Biochemist: What surface does this nanobody cover on its target, a bacterial DUF5615 domain-containing protein?

The target sequence is: MIILDENLHDVEVSAPIARWYPGQVVSVTDLRPKSKIKDEAIPTLLRRVKEPTFVTTNVGDFWNKLQASPAYCIIAIEIPNELISEIPRLLRDILQLETFKTKAARMGKVIHWTPTRIEYYEANRRIVAVPRE

The starting nanobody is: QVQLQESGGGLVQPGGSLRLSCAASGFTFSSYDMYWVRQAPEKGLEWVSTISGNGRFAYYKDSVKGRFTVSRDNAKNTLYLQMNSLKPEDAAQYYCATLIVNIPKNSFYRGQGTQVTVSS

The two are predicted to dock like this:
Amino acid sequence: MIILDENLHDVEVSAPIARWYPGQVVSVTDLRPKSKIKDEAIPTLLRRVKEPTFVTTNVGDFWNKLQASPAYCIIAIEIPNELISEIPRLLRDILQLETFKTKAARMGKVIHWTPTRIEYYEANRRIVAVPRE
Amino acid sequence: QVQLQESGGGLVQPGGSLRLSCAASGFTFSSYDMYWVRQAPEKGLEWVSTISGNGRFAYYKDSVKGRFTVSRDNAKNTLYLQMNSLKPEDAAQYYCATLIVNIPKNSFYRGQGTQVTVSS
């Protein structure tokens, strides 16, 4: 299941992902539709879903701040919110990398994507660089 | 404070070339990835190219690959876009930009832009 952060709840993001992703694509608001979810509450919501991949552009609150857990995968994409229409292509490219390709392989990782680098950490907080190919 | 100033726009014929420049100040230029984005009238902002802070990695929108080249001179705090084989669909206001995380959250700074017009 791919879970999009609130600001990514847009048909320009969700519909292109749904064309290539075989699983469900939902918004974080669908998990608790009448609550405003603060970023510190996100790990609690994700634990209620099997093998979730949470996608956000909120790098400052998730990258190198959130505790990694086998219960979820976090993908923090460092792009301007004005360019979120690029996310479907970027997410496809990220999930084609062997390190992240299967739900089992990416669970437990907090992933940081920038235009120039891809990196992640797990529970040990050690940052690992991933080749873009 | 971040300041970005684009220049080098103008009127060219289809198949022509232009070189855009962007003068940067008010931040450590070499520490930040730089963007070229463009906007045609009554259209949204469109990503064109990104170059890494050290200049070693450059990425392009598919429609401009092979025609446009982004580069930077970190000693002069200047970003460039060489545009070759220009097409009418490339006509837009062109902006250089940078994304600064944590000041304030996800601040995307761009200059006033420079106009590129392609007409026969």

Structural biologist: Mostly loops, around target residues E78 to E82 and P115 to T116, plus D61 in a helix. Numbering runs sequentially along each chain, without an antibody scheme. Every structure and every verdict on binding here comes from prediction, not measurement.

Biochemist: What does the nanobody mutation F108M do?

Structural biologist: F108, in CDR3, rests against target P80 and E82. The mutant ranks lower than the start, our initial template, and has no reliable pose. A flat ring probably fits against proline better than a flexible chain does.

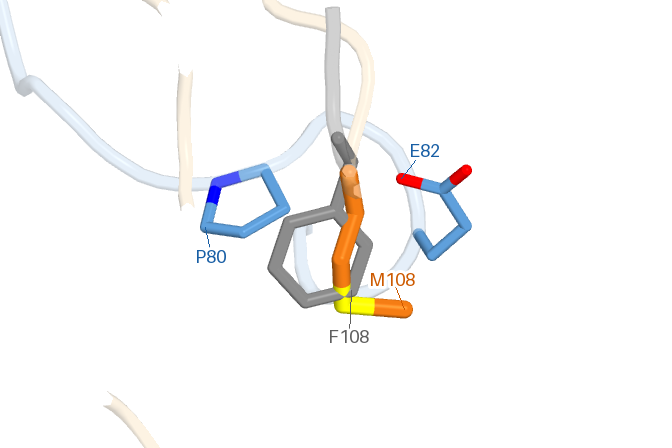
F108M beside target P80 and E82, with the old side chain gray, the new one orange and target residues blue. These views use one predicted model apiece and draw its polar contacts as dashes; a bond that most other predictions lack is treated as absent in the text.

Biochemist: And F57V, L99N and K105D together?

Structural biologist: F57, in CDR2, has no consistent contact. In CDR3, L99 lies against target E78, I79 and P80, and K105 forms a salt bridge with target D61. The mutant ranks far lower, with no dependable pose. Lost hydrophobic packing and repulsion from D61 could both contribute.

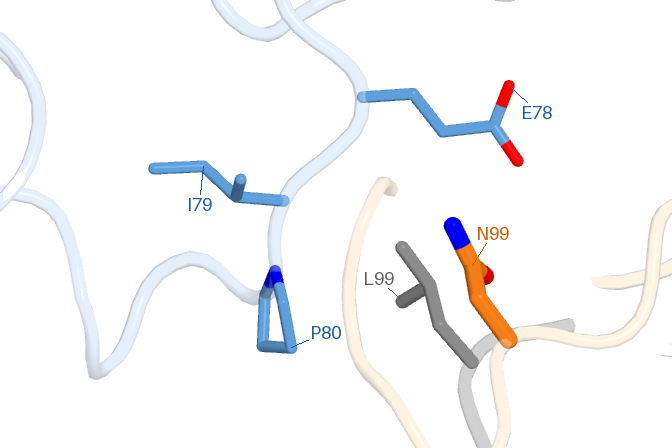
L99N beside target E78, I79 and P80.

Biochemist: What about P104G?

Structural biologist: P104, in CDR3, makes no lasting contact. The mutation is predicted to improve binding and enters the template. The G104 backbone hydrogen-bonds to target D61, and neighboring I103 now meets target K65. Removing proline frees a backbone NH and may let the loop settle differently.

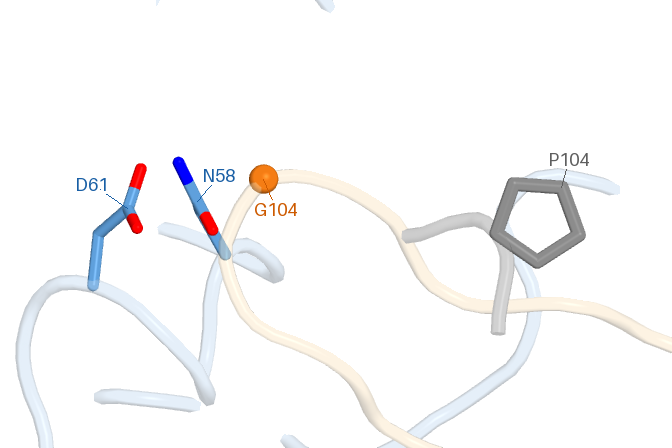
P104G near target N58 and D61, with the old binder overlaid on the new pose.

Biochemist: How do D33A, S52G and F57L fare?

Structural biologist: All three original residues meet target T116: S52 in CDR2 firmly, D33 in CDR1 and F57 lightly. This mutant greatly underperforms in silico. L57 packs against T116, but A33 loses contact and G52 only grazes it. Binder Y59 also leaves T116, and I103 leaves target K65. Trimming two small polar side chains may undermine this patch.

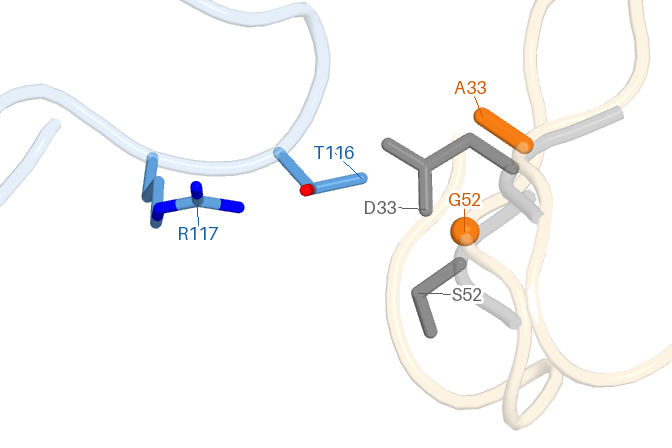
D33A and S52G near target T116 and R117.

Biochemist: And F57L with L99P and N102E?

Structural biologist: F57 brushes target T116, L99 covers target E78 to P80, and N102, in CDR3, skims target G60. Predicted affinity is much lower, and no clear pose emerges. Proline could distort CDR3, though its effect isn't isolated.

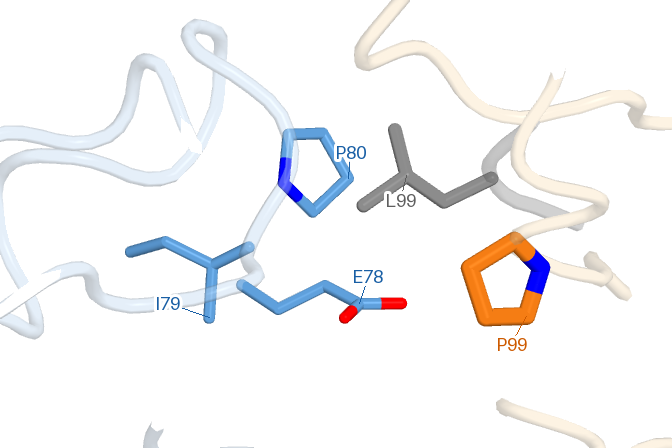
L99P beside target E78, I79 and P80.

Biochemist: What happens with T50Y, V101Y and I103Q?

Structural biologist: T50, in CDR2, sits on target P115. In CDR3, V101 meets target V59 and E78, and I103 meets target K65. The combination is predicted to destabilize the complex severely. Without a trustworthy pose, I can only suggest that the tyrosines crowd sites suited to smaller residues.

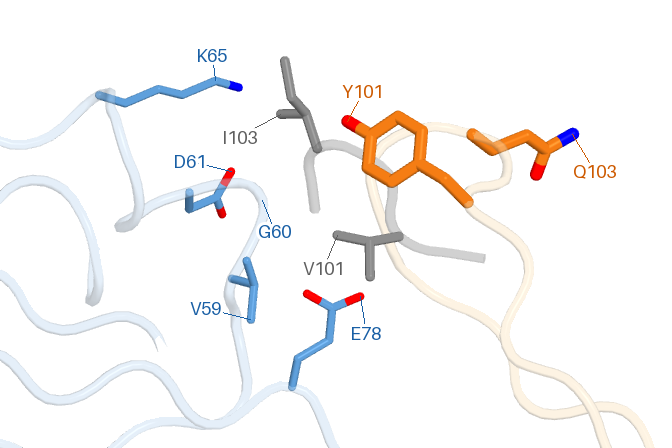
V101Y and I103Q near target V59, K65 and E78.

Biochemist: What about G104S alone?

Structural biologist: G104 has that backbone hydrogen bond to target D61. Serine ranks far lower and holds no steady contact. In this version of the loop, the bond may need a conformation that glycine adopts more easily.

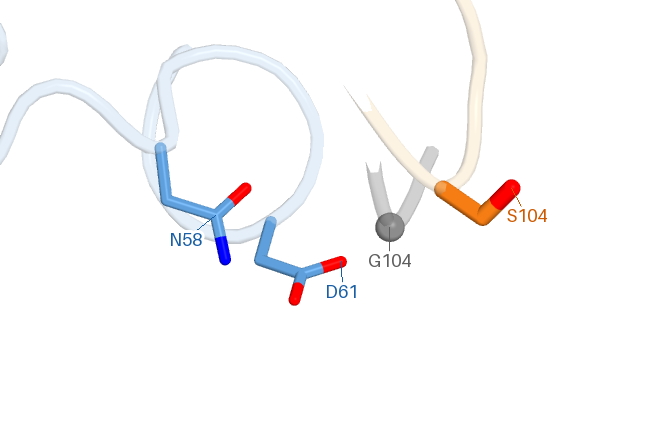
G104S near target N58 and D61.

Biochemist: And Y59R?

Structural biologist: Y59, in CDR2, lies against target P115, T116 and R132. Predicted binding is essentially unchanged, so the template keeps tyrosine. The arginine sits near target R89 and R132, both also positive. These contacts don't explain why it is tolerated.

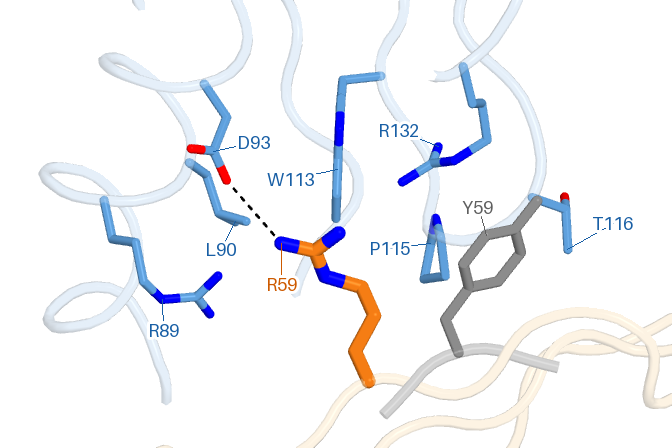
Y59R among target residues including R89, P115, T116 and R132.

Biochemist: What does L99F do?

Structural biologist: L99 nestles against target E78, I79 and P80. Phenylalanine is predicted to impair binding sharply, leaving no convincing pose. Since both residues are hydrophobic, size and shape probably matter here.

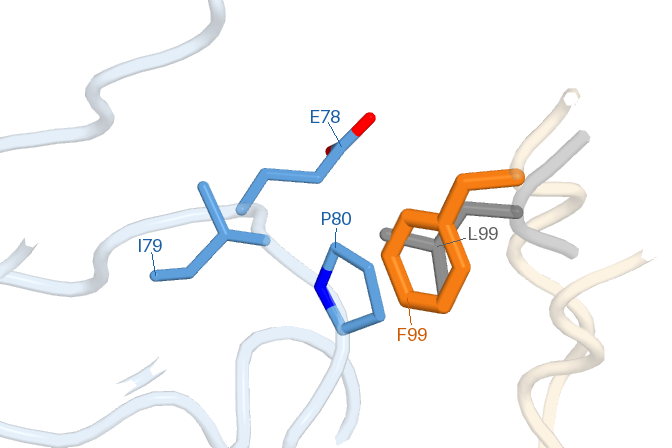
L99F beside target E78, I79 and P80.

Biochemist: How about F57V, I103P and G104K?

Structural biologist: F57 grazes target T116, I103 leans on target K65, and G104 bonds to target D61. This mutant outperforms the template in silico and replaces it. V57 still grazes T116, P103 lightly touches target N58, G60, D61 and K65, and the K104 backbone hydrogen-bonds to both N58 and D61. The loop may be better organized, but this mutant alone can't assign credit.

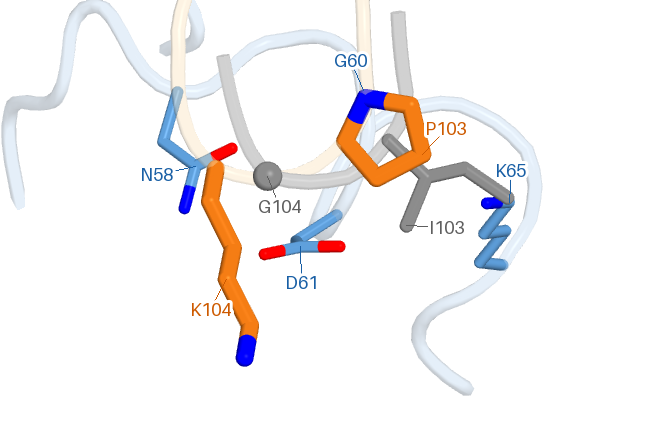
I103P and G104K near target N58, G60, D61 and K65.

Biochemist: What if K104G restores the glycine?

Structural biologist: K104 bonds through its backbone to target N58 and D61. The ranking is about the same, and the template keeps lysine. Glycine retains the D61 bond, so the lysine side chain and the N58 bond both seem dispensable.

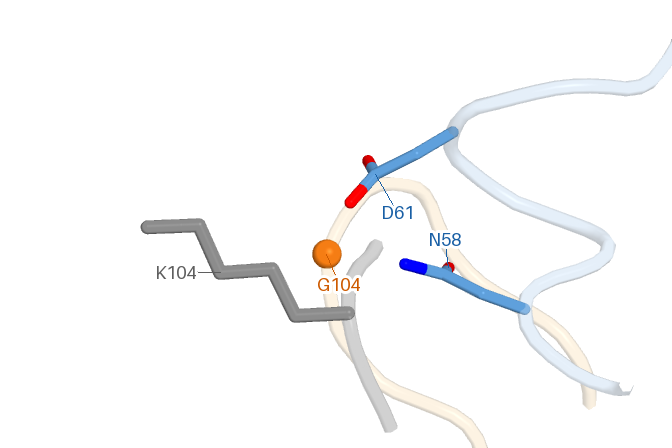
K104G near target N58 and D61.

Biochemist: And if P103I restores the isoleucine?

Structural biologist: P103 skims target N58, G60, D61 and K65. Predicted affinity is lower. Isoleucine brushes only K65, and binder framework residue W47 loses target L83. Proline's rigidity plausibly shapes the loop, which might also be why position 104 can do without glycine.

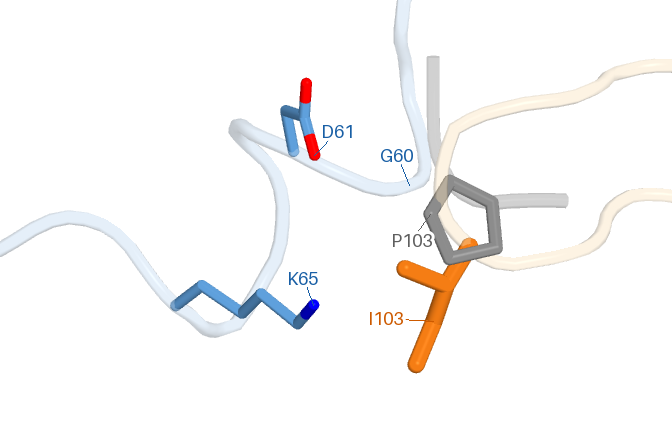
P103I near target G60, D61 and K65.

Biochemist: What about T50V, S52R and F108L?

Structural biologist: T50 contacts target P115, S52 target T116, and F108 target P80 and E82. The mutant ranks far below the template. V50 and R52 keep those partners, but R52 approaches the positive target R117, and L108 holds only P80. Binder D33 loses its hydrogen bond to T116, and V101 loses target V59. Repulsion and poorer packing may outweigh the gains: a salt bridge from binder K61 to target E86, and hydrogen bonds from binder N106 to the target backbone at I79 and N81.

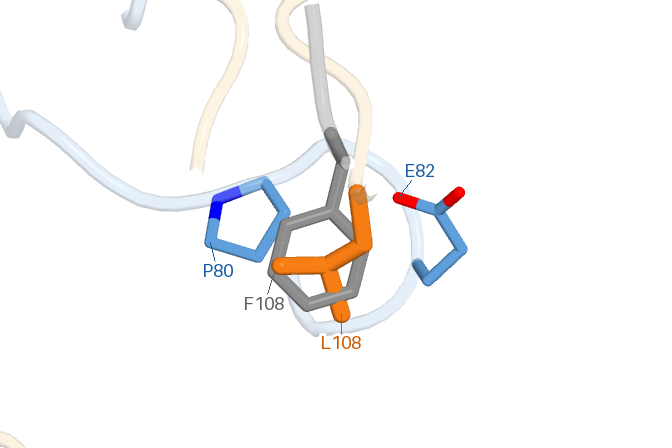
F108L beside target P80 and E82.

Biochemist: And N102L, P103T and F108E?

Structural biologist: N102 and P103 lightly touch the region around target G60, while F108 covers target P80 and E82. The mutant underperforms in silico. L102 and T103 keep light contacts. E108 meets P80 and hydrogen-bonds to target N81, but lies near the negative E82. Binder D33 gains a salt bridge to target R117 while nearing the acidic target E78, binder Y35 bonds to the E78 backbone, and Y59 leaves target R132. Repulsion or the missing proline could be responsible.

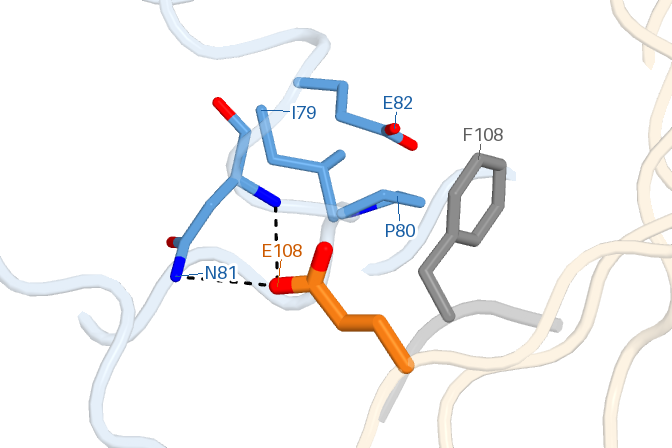
F108E beside target I79, P80, N81 and E82.

Biochemist: What does V101K do?

Structural biologist: V101 sits against target V59 and E78. Lysine is predicted to destabilize the complex. It forms a salt bridge with E78, but gives up V59 and approaches target R117, while binder N106 loses its hydrogen bond to the target T57 backbone. Compact hydrophobic packing seems worth more here than the charge pair.

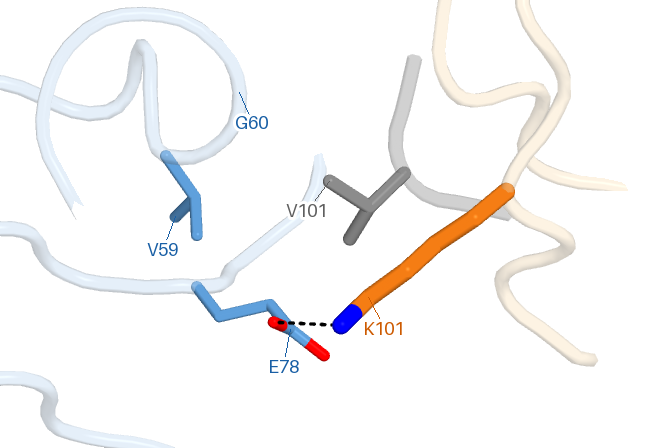
V101K near target V59, G60 and E78.

Biochemist: And Y59R on the current template?

Structural biologist: Y59 again contacts target P115, T116 and R132. This time the mutant ranks higher and becomes the template. R59 packs against R132 despite their like charges, and binder V57 settles onto T116. Arginines can stack, and the V57 contact may help, but the contrast with the earlier result mainly suggests that context matters.

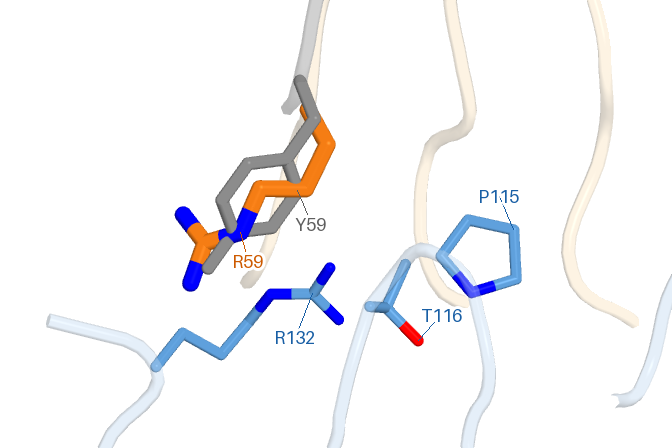
Y59R near target P115, T116 and R132.

Biochemist: Which design ranks highest overall?

Structural biologist: That one, far above the start. It carries F57V, Y59R, I103P and P104K, and its interface is predicted with confidence.

Its sequence is: QVQLQESGGGLVQPGGSLRLSCAASGFTFSSYDMYWVRQAPEKGLEWVSTISGNGRVARYKDSVKGRFTVSRDNAKNTLYLQMNSLKPEDAAQYYCATLIVNPKKNSFYRGQGTQVTVSS

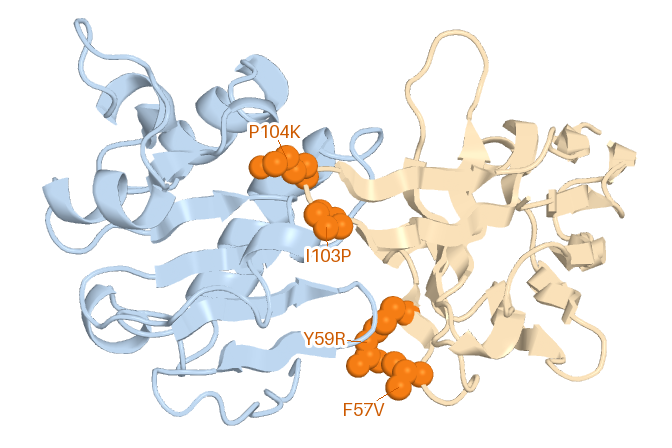
The final complex, with the target pale blue, the binder pale orange and side chains that differ from the start as orange spheres.

Biochemist: So what does this target want from a binder?

Structural biologist: The predictions favor well-fitted hydrophobic residues in CDR3: leucine at 99 against target E78 to P80, valine at 101 against target V59 and E78, and an aromatic ring at 108 over target P80 and E82. They favor proline at 103, followed by lysine or glycine whose backbone reaches target D61. Around target P115 and T116, the best model keeps binder D33, Y35 and the small T50 and S52, though none is varied alone. Arginine at binder position 59 helps in the template carrying V57, P103 and K104.

They disfavor phenylalanine at 99, lysine at 101, methionine at 108, and serine at 104 next to I103. More tentatively, because the evidence comes from combined mutations, avoid stripping the side chains around target T116, or placing like charges beside target D61, E82 or R117.